Client: I have a target and a starting binder, and I want to learn what makes a design better here. The target is a secretion system C-terminal sorting domain-containing protein from Bernardetia; the sequence may be one domain of it.
Target sequence: MNISKLIFALIFTLGFTFNSFATNVNTIKDVNEFTTTFSTKINNQATANIQNNQGTVIVTLTNEQGNILQERTITSENIKYTISLESLPKGTYFLQVRGEEKSSYETYYVN
Starting binder, a 78-residue minibinder: SPEEAAERLARPNFPMLERAAMAMFREAAREARENGVELPFGLTVSKTSDPEEAERQIEEMQEKLRRYKAEVRRLAAQ

Co-folded model of the target and the binder:
Amino acid sequence: MNISKLIFALIFTLGFTFNSFATNVNTIKDVNEFTTTFSTKINNQATANIQNNQGTVIVTLTNEQGNILQERTITSENIKYTISLESLPKGTYFLQVRGEEKSSYETYYVN
Amino acid sequence: SPEEAAERLARPNFPMLERAAMAMFREAAREARENGVELPFGLTVSKTSDPEEAERQIEEMQEKLRRYKAEVRRLAAQ
């Protein structure tokens, strides 16, 4: 009985301490688990499909030389963000979705 | 605020992994251009304080790039 109660009390104490650190006062913003899916190029458009965004992400379009051509701040929880490639010079471009915890990239070609 | 977050995100937050990803994108673009192939290349990197996880992500990116180069060459041979 004494050993079992000590083990139970230790488990309960550790669990309570962990739960105290994970109270609802904590900010879900510290863990923004958004997802990004990129379209194939359709009609000279590039699309980043952003879902479950709980904070702020930035979408950038960059040319092969590293110049940022477009930049958009996204605070929407769910969005399909589309960029037209029609007026761009021939070359390779990078569409990036950057959050606090991860960054996703996809190439697009303009010929 | 969204404006303050946007300023932080304008700079790399985990610059070693993001720098590695950009280097791999440049290499992928070079491979595609040199072979006349328009094969998309995509990566995702995740922030970590664990050096072993960072190494694992770099190894996964390198393997993905290796497979990408092989596929580019296969398509160019058709």
């Amino acid at each position: 009985m004494n050993i079992s109660k000590l083990i139970f009390a230790l488990i309960f104490t550790l669990g309570f301490t962990f739960n105290s650190f994970a109270t609802n006062v904590n900010t879900i913003k510290d863990v923004n688990e958004f997802t990004t899916t990129f379209s194939t190029k359709i009609n000279n458009q590039a699309t980043a499909n952003i879902q479950n965004n709980q904070g702020t992400v930035i979408v950038t379009l960059t040319n092969e030389q590293g110049n940022i051509l477009q930049e958009r701040t996204i605070t929407s929880e769910n969005i399909k963000y589309t960029i037209s490639l029609e007026s761009l010079p021939k070359g390779t471009y990078f569409l990036q979705v950057r959050g606090e915890e991860k960054s996703s990239y996809e190439t697009y070609y303009v010929n | 605020s969204p404006e303050e977050a946007a300023e932080r995100l304008a700079r790399p937050n985990f610059p070693m992994l993001e720098r590695a990803a950009m280097a791999m994108f440049r290499e992928a673009a070079r491979e595609a251009r040199e072979n006349g192939v328009e094969l998309p290349f995509g990566l995702t990197v995740s922030k970590t304080s664990d050096p072993e996880e960072a190494e694992r992500q770099i190894e996964e990116m390198q393997e993905k790039l290796r497979r990408y180069k092989a596929e580019v060459r296969r398509l160019a041979a058709q």
What is the target, and where does the binder sit on it?

Consultant: Domains of this family typically mark bacterial proteins for export. The site combines strand residues, roughly Gly91 to Val110, with oily residues of an N-terminal helix: Ile3, Ile7, Leu10 and Leu14. Both the structures and the shifts in binding discussed here are computed, not measured in a laboratory.

In the starting model, the binder's first helix lies across the strands. Its Phe14 rests against the target's Glu101, Lys102 and Ser103, its Phe25 against Phe94 and Tyr105, and its Glu18 forms a salt bridge with Arg98. The binder's short strand pairs, backbone to backbone, with the target's Ser103, Tyr105 and Thr107. This design is the first reference.

Client: Hypothetically, would R33N + L43K + V45I make this binder worse at binding the target or better?

Consultant: Much worse, by prediction, so the reference stays. On the first helix, Arg33 has a salt bridge with the target's Glu64; Asn33 only grazes Thr92 and Tyr109. In the binder's strand, Lys43 and Ile45 keep their backbone pairing with Tyr105 and Ser103, and Ile45 even gains contact with Tyr105. Losing the positive charge opposite Glu64 may contribute, but the three changes can't be separated.

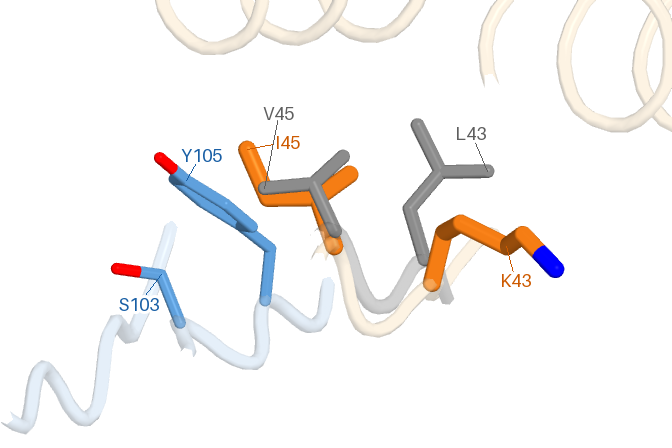
Close-up of L43K + V45I near the target's Ser103 and Tyr105, with the old side chains gray, the new ones orange and the target's residues blue. Here and below, any dashes link polar atoms that lie close in one sampled model; some don't hold up in repeat predictions, and the text doesn't count them.

Client: If you tried F14Y + L39I + F41D in the binder, what outcome for binding would you anticipate?

Consultant: A large predicted decline; the reference is unchanged. Phe14 covers Glu101 to Ser103 from the helix, while Leu39 in the loop and Phe41 in the strand hold the target's Tyr109 and Thr107 through their backbones. The mutant has no reliably modelled position on the target, so its new contacts can't be read. Swapping a large oily side chain for a charged one at position 41 is a plausible contributor, though not an isolated one.

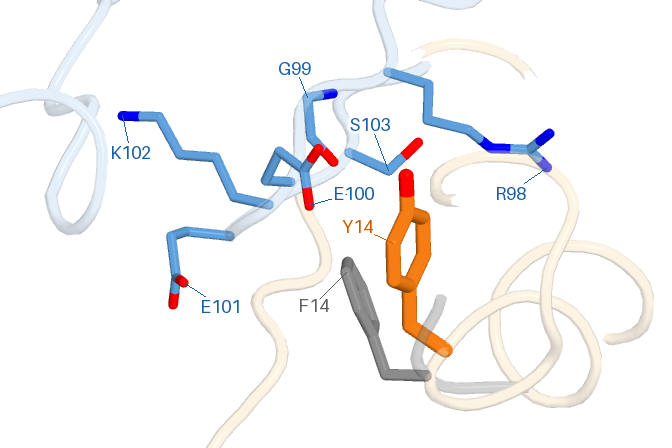
Close-up of F14Y near the target's Arg98 and the stretch from Gly99 to Ser103.

Client: Is the N13L + F25P + L39K mutant a stronger or weaker binder than the reference?

Consultant: Stronger, according to the prediction, and it becomes the new reference. The binder shifts on the target. Leu13, on the first helix, now lies near Ile11 and Leu14 instead of Gly99 and Glu100. Pro25 keeps Phe94 but gives up Phe25's contacts with Tyr105, Glu106 and Thr107. Lys39 keeps the backbone hydrogen bond to Tyr109. Unchanged Met16 gains Leu10, Ile11 and Leu14, while contacts at the start of the helix with Thr56, Thr73 and Thr75 disappear. The extra oily contact with the target's helix may outweigh those losses, but no single change earns the credit.

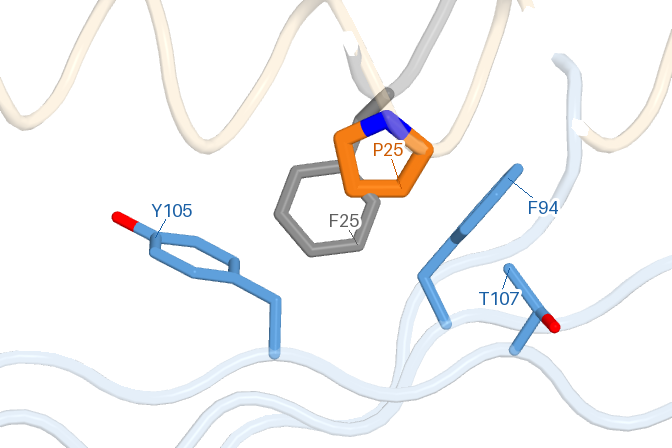
Close-up of F25P near the target's Phe94, Tyr105 and Thr107.

Client: Where does the F41Y + G42Y + E55W mutant stand relative to the reference in binding the target?

Consultant: Well behind it, by prediction, so the reference stays. Tyr41 keeps the strand pairing with Thr107 and adds side-chain contact there. Its neighbour Tyr42 reaches the target's Phe38, where Gly42 merely grazed Tyr105 and Glu106. On the second helix, Glu55 brushes Phe8 and Ile11, whereas Trp55 holds no steady contact. Met16 also loses Leu10, and Ala23 loses Ile3. Adding three bulky rings may disturb the fit against the target's helix, even though the strand itself gains contact.

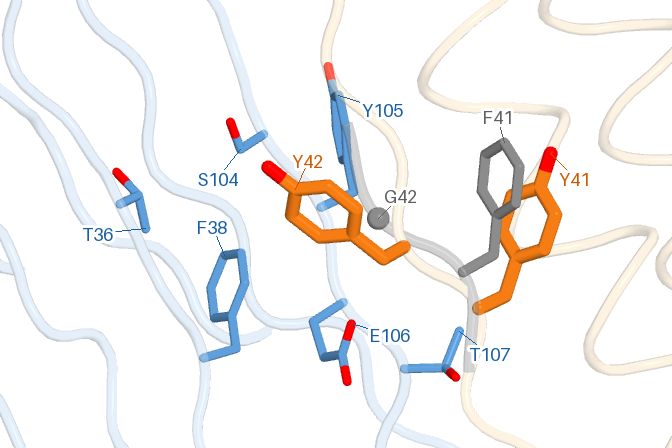
Close-up of F41Y + G42Y near the target's Phe38, Tyr105 and Thr107.

Client: Would M24L + P40G + E55R make the binder worse or better?

Consultant: Better, the prediction says, and this mutant becomes the reference. The changed residues explain little of it: Leu24 and Arg55 have no steady target contact, and Gly40, in the loop before the strand, lies near Glu106, Thr107 and Tyr109 just as Pro40 did. Nearby, Ala21 gains a backbone hydrogen bond to Tyr105, Met22 gains Phe94 and Ala29 gains Tyr109. Met16 lets go of Ile11 but keeps Leu10. Glycine's flexibility might help the loop settle, but that remains a guess.

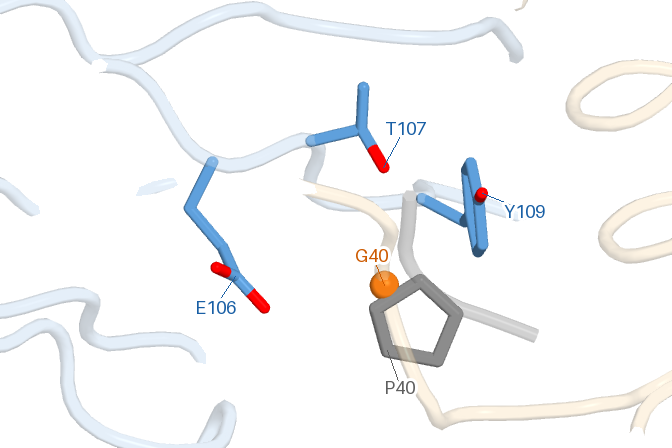
Close-up of P40G near the target's Glu106, Thr107 and Tyr109.

Client: What outcome would you anticipate for L9T + A21M + V45A?

Consultant: A steep decline is predicted, and the reference is kept. Leu9 only brushes the target's Phe21, but Ala21 and Val45 bond through their backbones to Tyr105 and Ser103. The mutant can't be placed confidently, so which of these contacts survive is unknown. Methionine is much larger than alanine and may crowd the helix where it runs close to Tyr105.

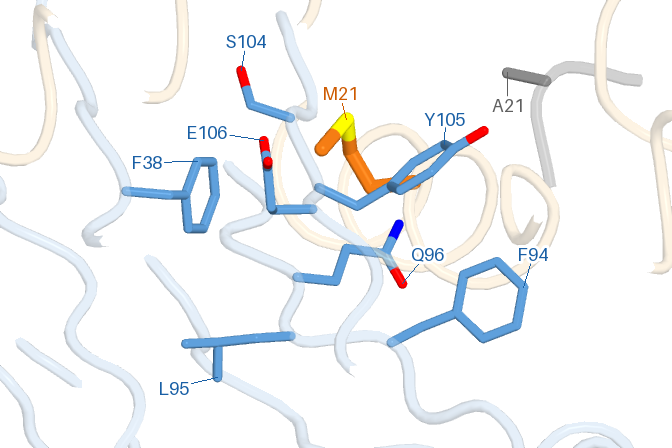
Close-up of A21M near the target's Phe94, Gln96 and Tyr105.

Client: Is the A5S + L13Y + F14K mutant stronger or weaker than the reference?

Consultant: Far weaker, by prediction; the reference stands. All three positions lie on the first helix, and none of the new side chains keeps a steady contact. Tyr13 loses Leu14, and Lys14 loses Glu101 and Lys102. The binder shifts, and Glu18 loses its salt bridge with Arg98 and its hydrogen bond to Ser103. A likely factor is that lysine lacks the broad aromatic surface phenylalanine offers at position 14.

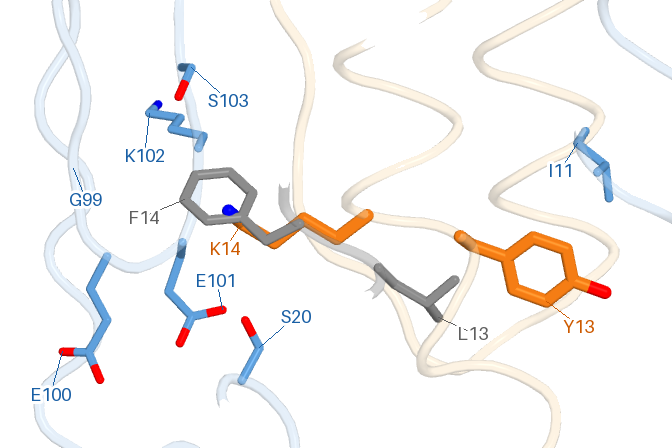
Close-up of L13Y + F14K near the target's Ile11, Glu101 and Lys102.

Client: And A32Y + G40I + E52I: ahead of the reference or behind it?

Consultant: Far behind in the predictions, so nothing is carried forward. Ala32, late in the first helix, sits against Tyr109, and Gly40 lies close to the same residue. Glu52, on the second helix, has no steady contact to lose. The mutant has no dependable pose. Large side chains at positions 32 and 40 may simply not fit beside Tyr109.

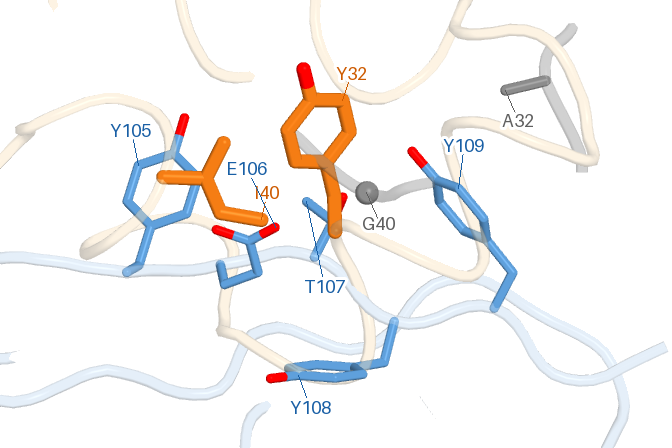
Close-up of A32Y + G40I near the target's Glu106, Thr107 and Tyr109.

Client: Would E38D + G40Y + V45T make binding worse or better?

Consultant: Much worse, as predicted, and the reference remains. Glu38 has a salt bridge with the target's Lys41, and aspartate keeps that negative charge on a shorter side chain. Thr45 replaces a valine that pairs with Ser103 through its backbone. The model can't settle this mutant on the target either. The bulk of Tyr40, where glycine fits closely, is one possible cause.

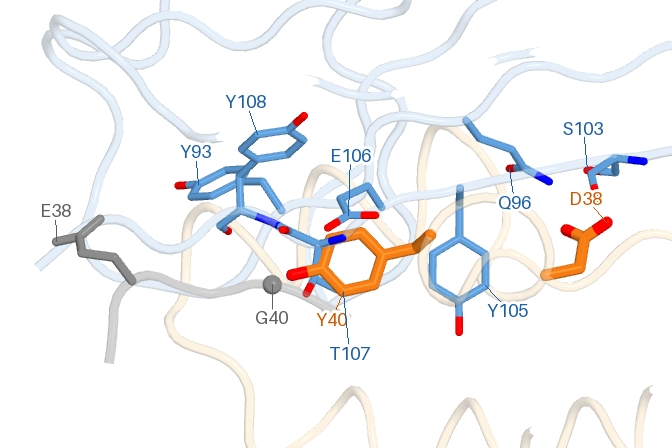
Close-up of E38D + G40Y near the target's Ser103, Tyr105 and Thr107.

Client: If you tried E3L + A21D + L43F, what would you expect?

Consultant: A large decline in predicted binding; the reference holds. Phe43 keeps both the backbone pairing and the side-chain contact with Tyr105, so the strand looks intact there. On the helix, Leu3 loses Thr27, Asp21 loses the bond to Tyr105, and Met22 moves away from Phe94 and Tyr105. A charged aspartate probably suits the close approach to Tyr105 less well than small, neutral alanine.

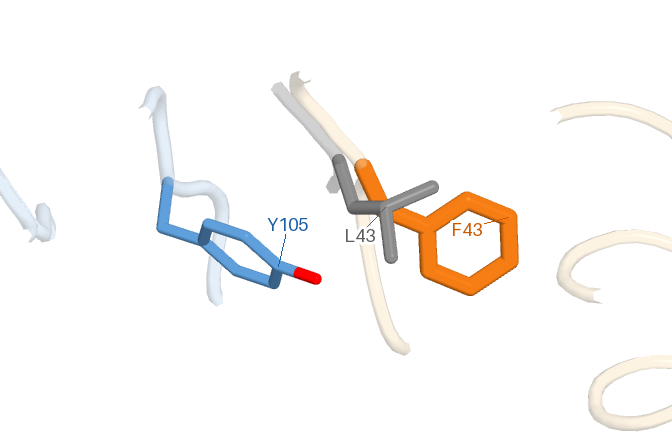
Close-up of L43F near the target's Tyr105.

Client: Is the L9W + E18N + R19F mutant a stronger or weaker binder?

Consultant: Much weaker, by prediction, with the reference unchanged. Trp9 reaches the target's Phe18 and Phe19 reaches Leu10, so two of the new side chains gain contact. Glu18, however, holds Arg98 by a salt bridge and Ser103 by a hydrogen bond, and Asn18 only skims that area. Asparagine has no charge to pair with Arg98, which may cost more than the new rings bring.

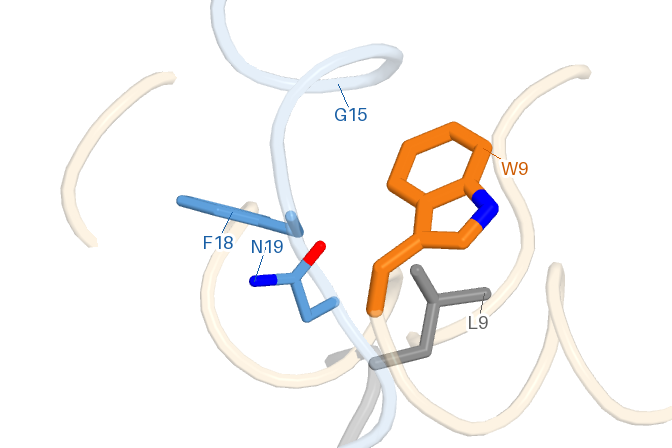
Close-up of L9W near the target's Gly15, Phe18 and Asn19.

Client: Where does L9K + M16W + E18L stand?

Consultant: Far behind the reference, the prediction says, and it isn't adopted. Lys9 grazes Gly15, Trp16 loses Met16's contact with Leu10, and Leu18 loses the links to Arg98 and Ser103. The binder shifts, and Arg33 picks up a salt bridge with Glu64. That gain evidently doesn't compensate. Leucine, like asparagine, can't supply the negative charge that faces Arg98.

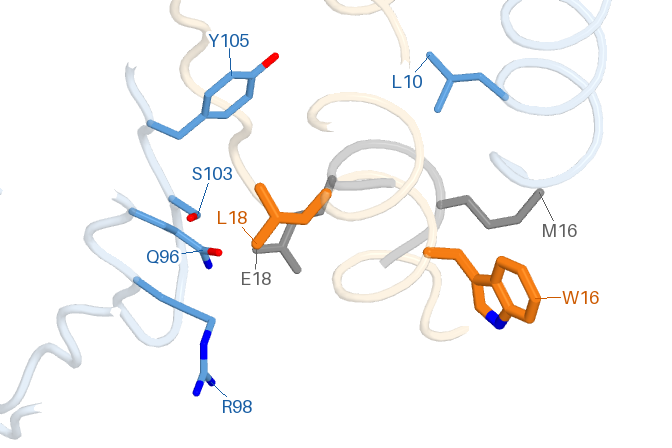
Close-up of M16W + E18L near the target's Leu10, Arg98 and Ser103.

Client: What about K39N + G40L + K47H?

Consultant: A severe decline is predicted, so the reference stays. Lys39 only brushes Tyr109. Lys47, just past the strand, pairs with Glu101 through its backbone and also lies against it. With no trustworthy pose for the mutant, the new contacts are unknown. Histidine is mostly uncharged at neutral pH, so it may suit Glu101 less well, and Leu40 again adds bulk in the loop.

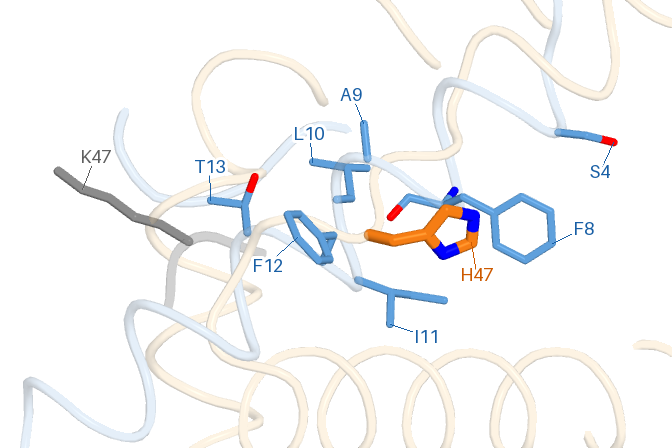
Close-up of K47H, with the target's Phe8, Leu10 and Phe12 among the residues drawn.

Client: Would F14L + M16E + E60S make the binder worse or better?

Consultant: Much worse, by prediction; the reference is retained. Leu14 loses Glu101 and Lys102, and Glu16 loses Leu10. Position 60, on the second helix, touches nothing steadily before or after. The binder shifts too, costing Glu18 its salt bridge with Arg98 and taking Ala29 and Ala32 off Tyr109. A charged glutamate is a poor match for oily Leu10, which may be part of the cause.

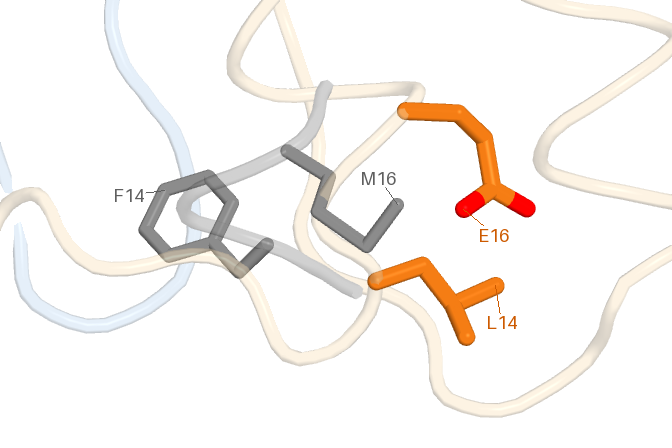
Close-up of F14L + M16E, where no target residue is close enough to be drawn.

Client: What would you anticipate for L9S + R33K + E38D?

Consultant: A decline, predicted to be clear but less severe than most, and the reference stays. Ser9 touches Phe18, Lys33 forms a salt bridge with Glu64, and Asp38 keeps the one with Lys41. Still, the binder shifts: Met16 loses Leu10, Met22 loses Phe94, and Ala21 trades its backbone bond to Tyr105 for side-chain contact. The changed positions look satisfied, so the cost may lie in those displaced neighbours.

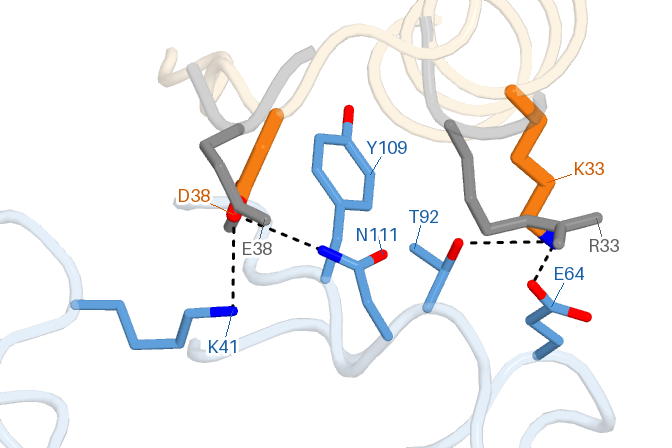
Close-up of R33K + E38D near the target's Lys41, Glu64 and Tyr109.

Client: Is F14Y + K39E + Q62N stronger or weaker than the reference?

Consultant: Much weaker in the predictions, so the reference is kept. Tyr14 only skims Glu101, Lys102 and Ser103, where Phe14 makes firm contact with the first two. Glu39 brushes Tyr109 much as Lys39 does, and Asn62, on the second helix, grazes Ser4 and Phe8. Tyrosine's added polar hydroxyl may be unwelcome at position 14, though the reversed charge at position 39 could matter as well.

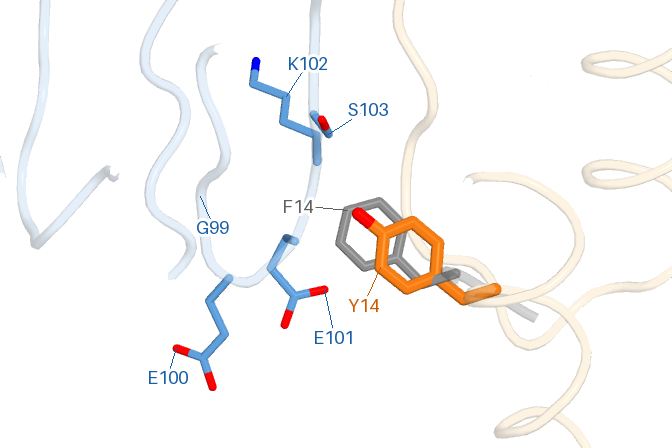
Close-up of F14Y near the target's Glu101, Lys102 and Ser103.

Client: And R26E + E52I + A54L: ahead or behind?

Consultant: Far behind, by prediction, and the reference is unchanged. Arg26, on the first helix, passes near Glu64, while Glu52 and Ala54, on the second, have no steady contact. The mutant lacks a confident position, so the contacts can't settle the cause. One possibility is repulsion between Glu26 and the target's Glu64.

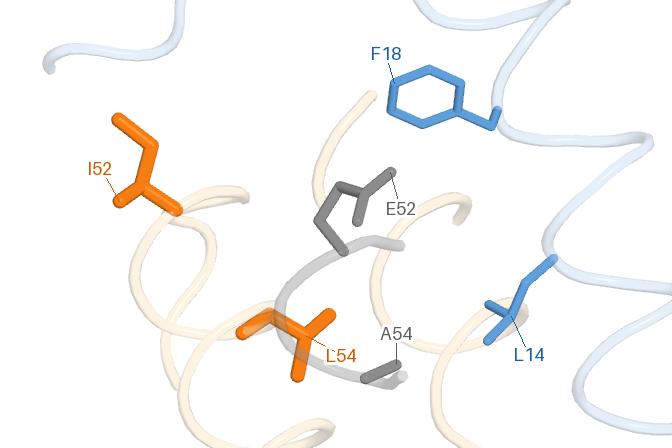
Close-up of E52I + A54L near the target's Leu14 and Phe18.

Client: So which design finishes as the overall best?

Consultant: The one carrying N13L + F25P + L39K and then M24L + P40G + E55R. It is predicted to bind far better than the starting design, with a confidently modelled interface.
Final binder: SPEEAAERLARPLFPMLERAAMALPREAAREARENGVEKGFGLTVSKTSDPEEARRQIEEMQEKLRRYKAEVRRLAAQ

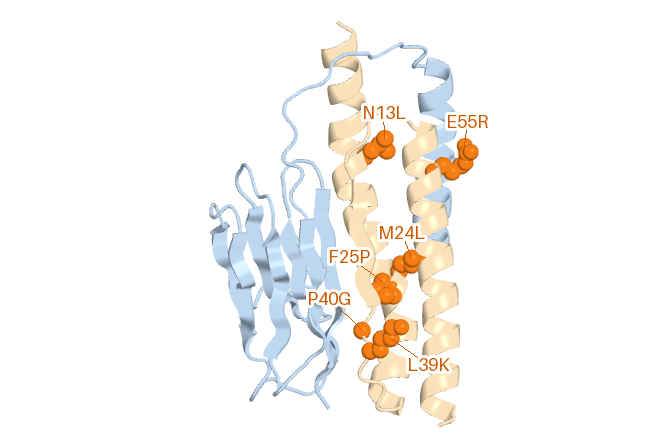
The whole final complex, with the target pale blue, the binder pale orange and the side chains that differ from the start shown as orange spheres.

Client: What does this target want from a binder?

Consultant: The predictions favor a first helix that meets both halves of the site. Position 14 wants phenylalanine against Glu101 and Lys102; tyrosine, lysine and leucine all appear in mutants that decline. Position 16 favors methionine against Leu10, not tryptophan or glutamate. Position 18 favors glutamate, for Arg98 and Ser103. Positions 21 and 32 favor small alanine beside Tyr105 and Tyr109.

In the strand, positions 41, 43 and 45 matter for their backbone pairing with Thr107, Tyr105 and Ser103. Keeping that pairing isn't enough, since several mutants retain it and still decline. In the loop, glycine at position 40 is the safer choice over bulky side chains, and Lys47 is worth keeping beside Glu101.

What to avoid is bulk where the backbone runs close to the target, and charge facing oily residues or a like charge. Position 9 is a puzzle: every replacement comes with a decline, yet Leu9 makes only slight contact. And because the changes always come in threes, each of these preferences is a lead to test singly, not a settled rule.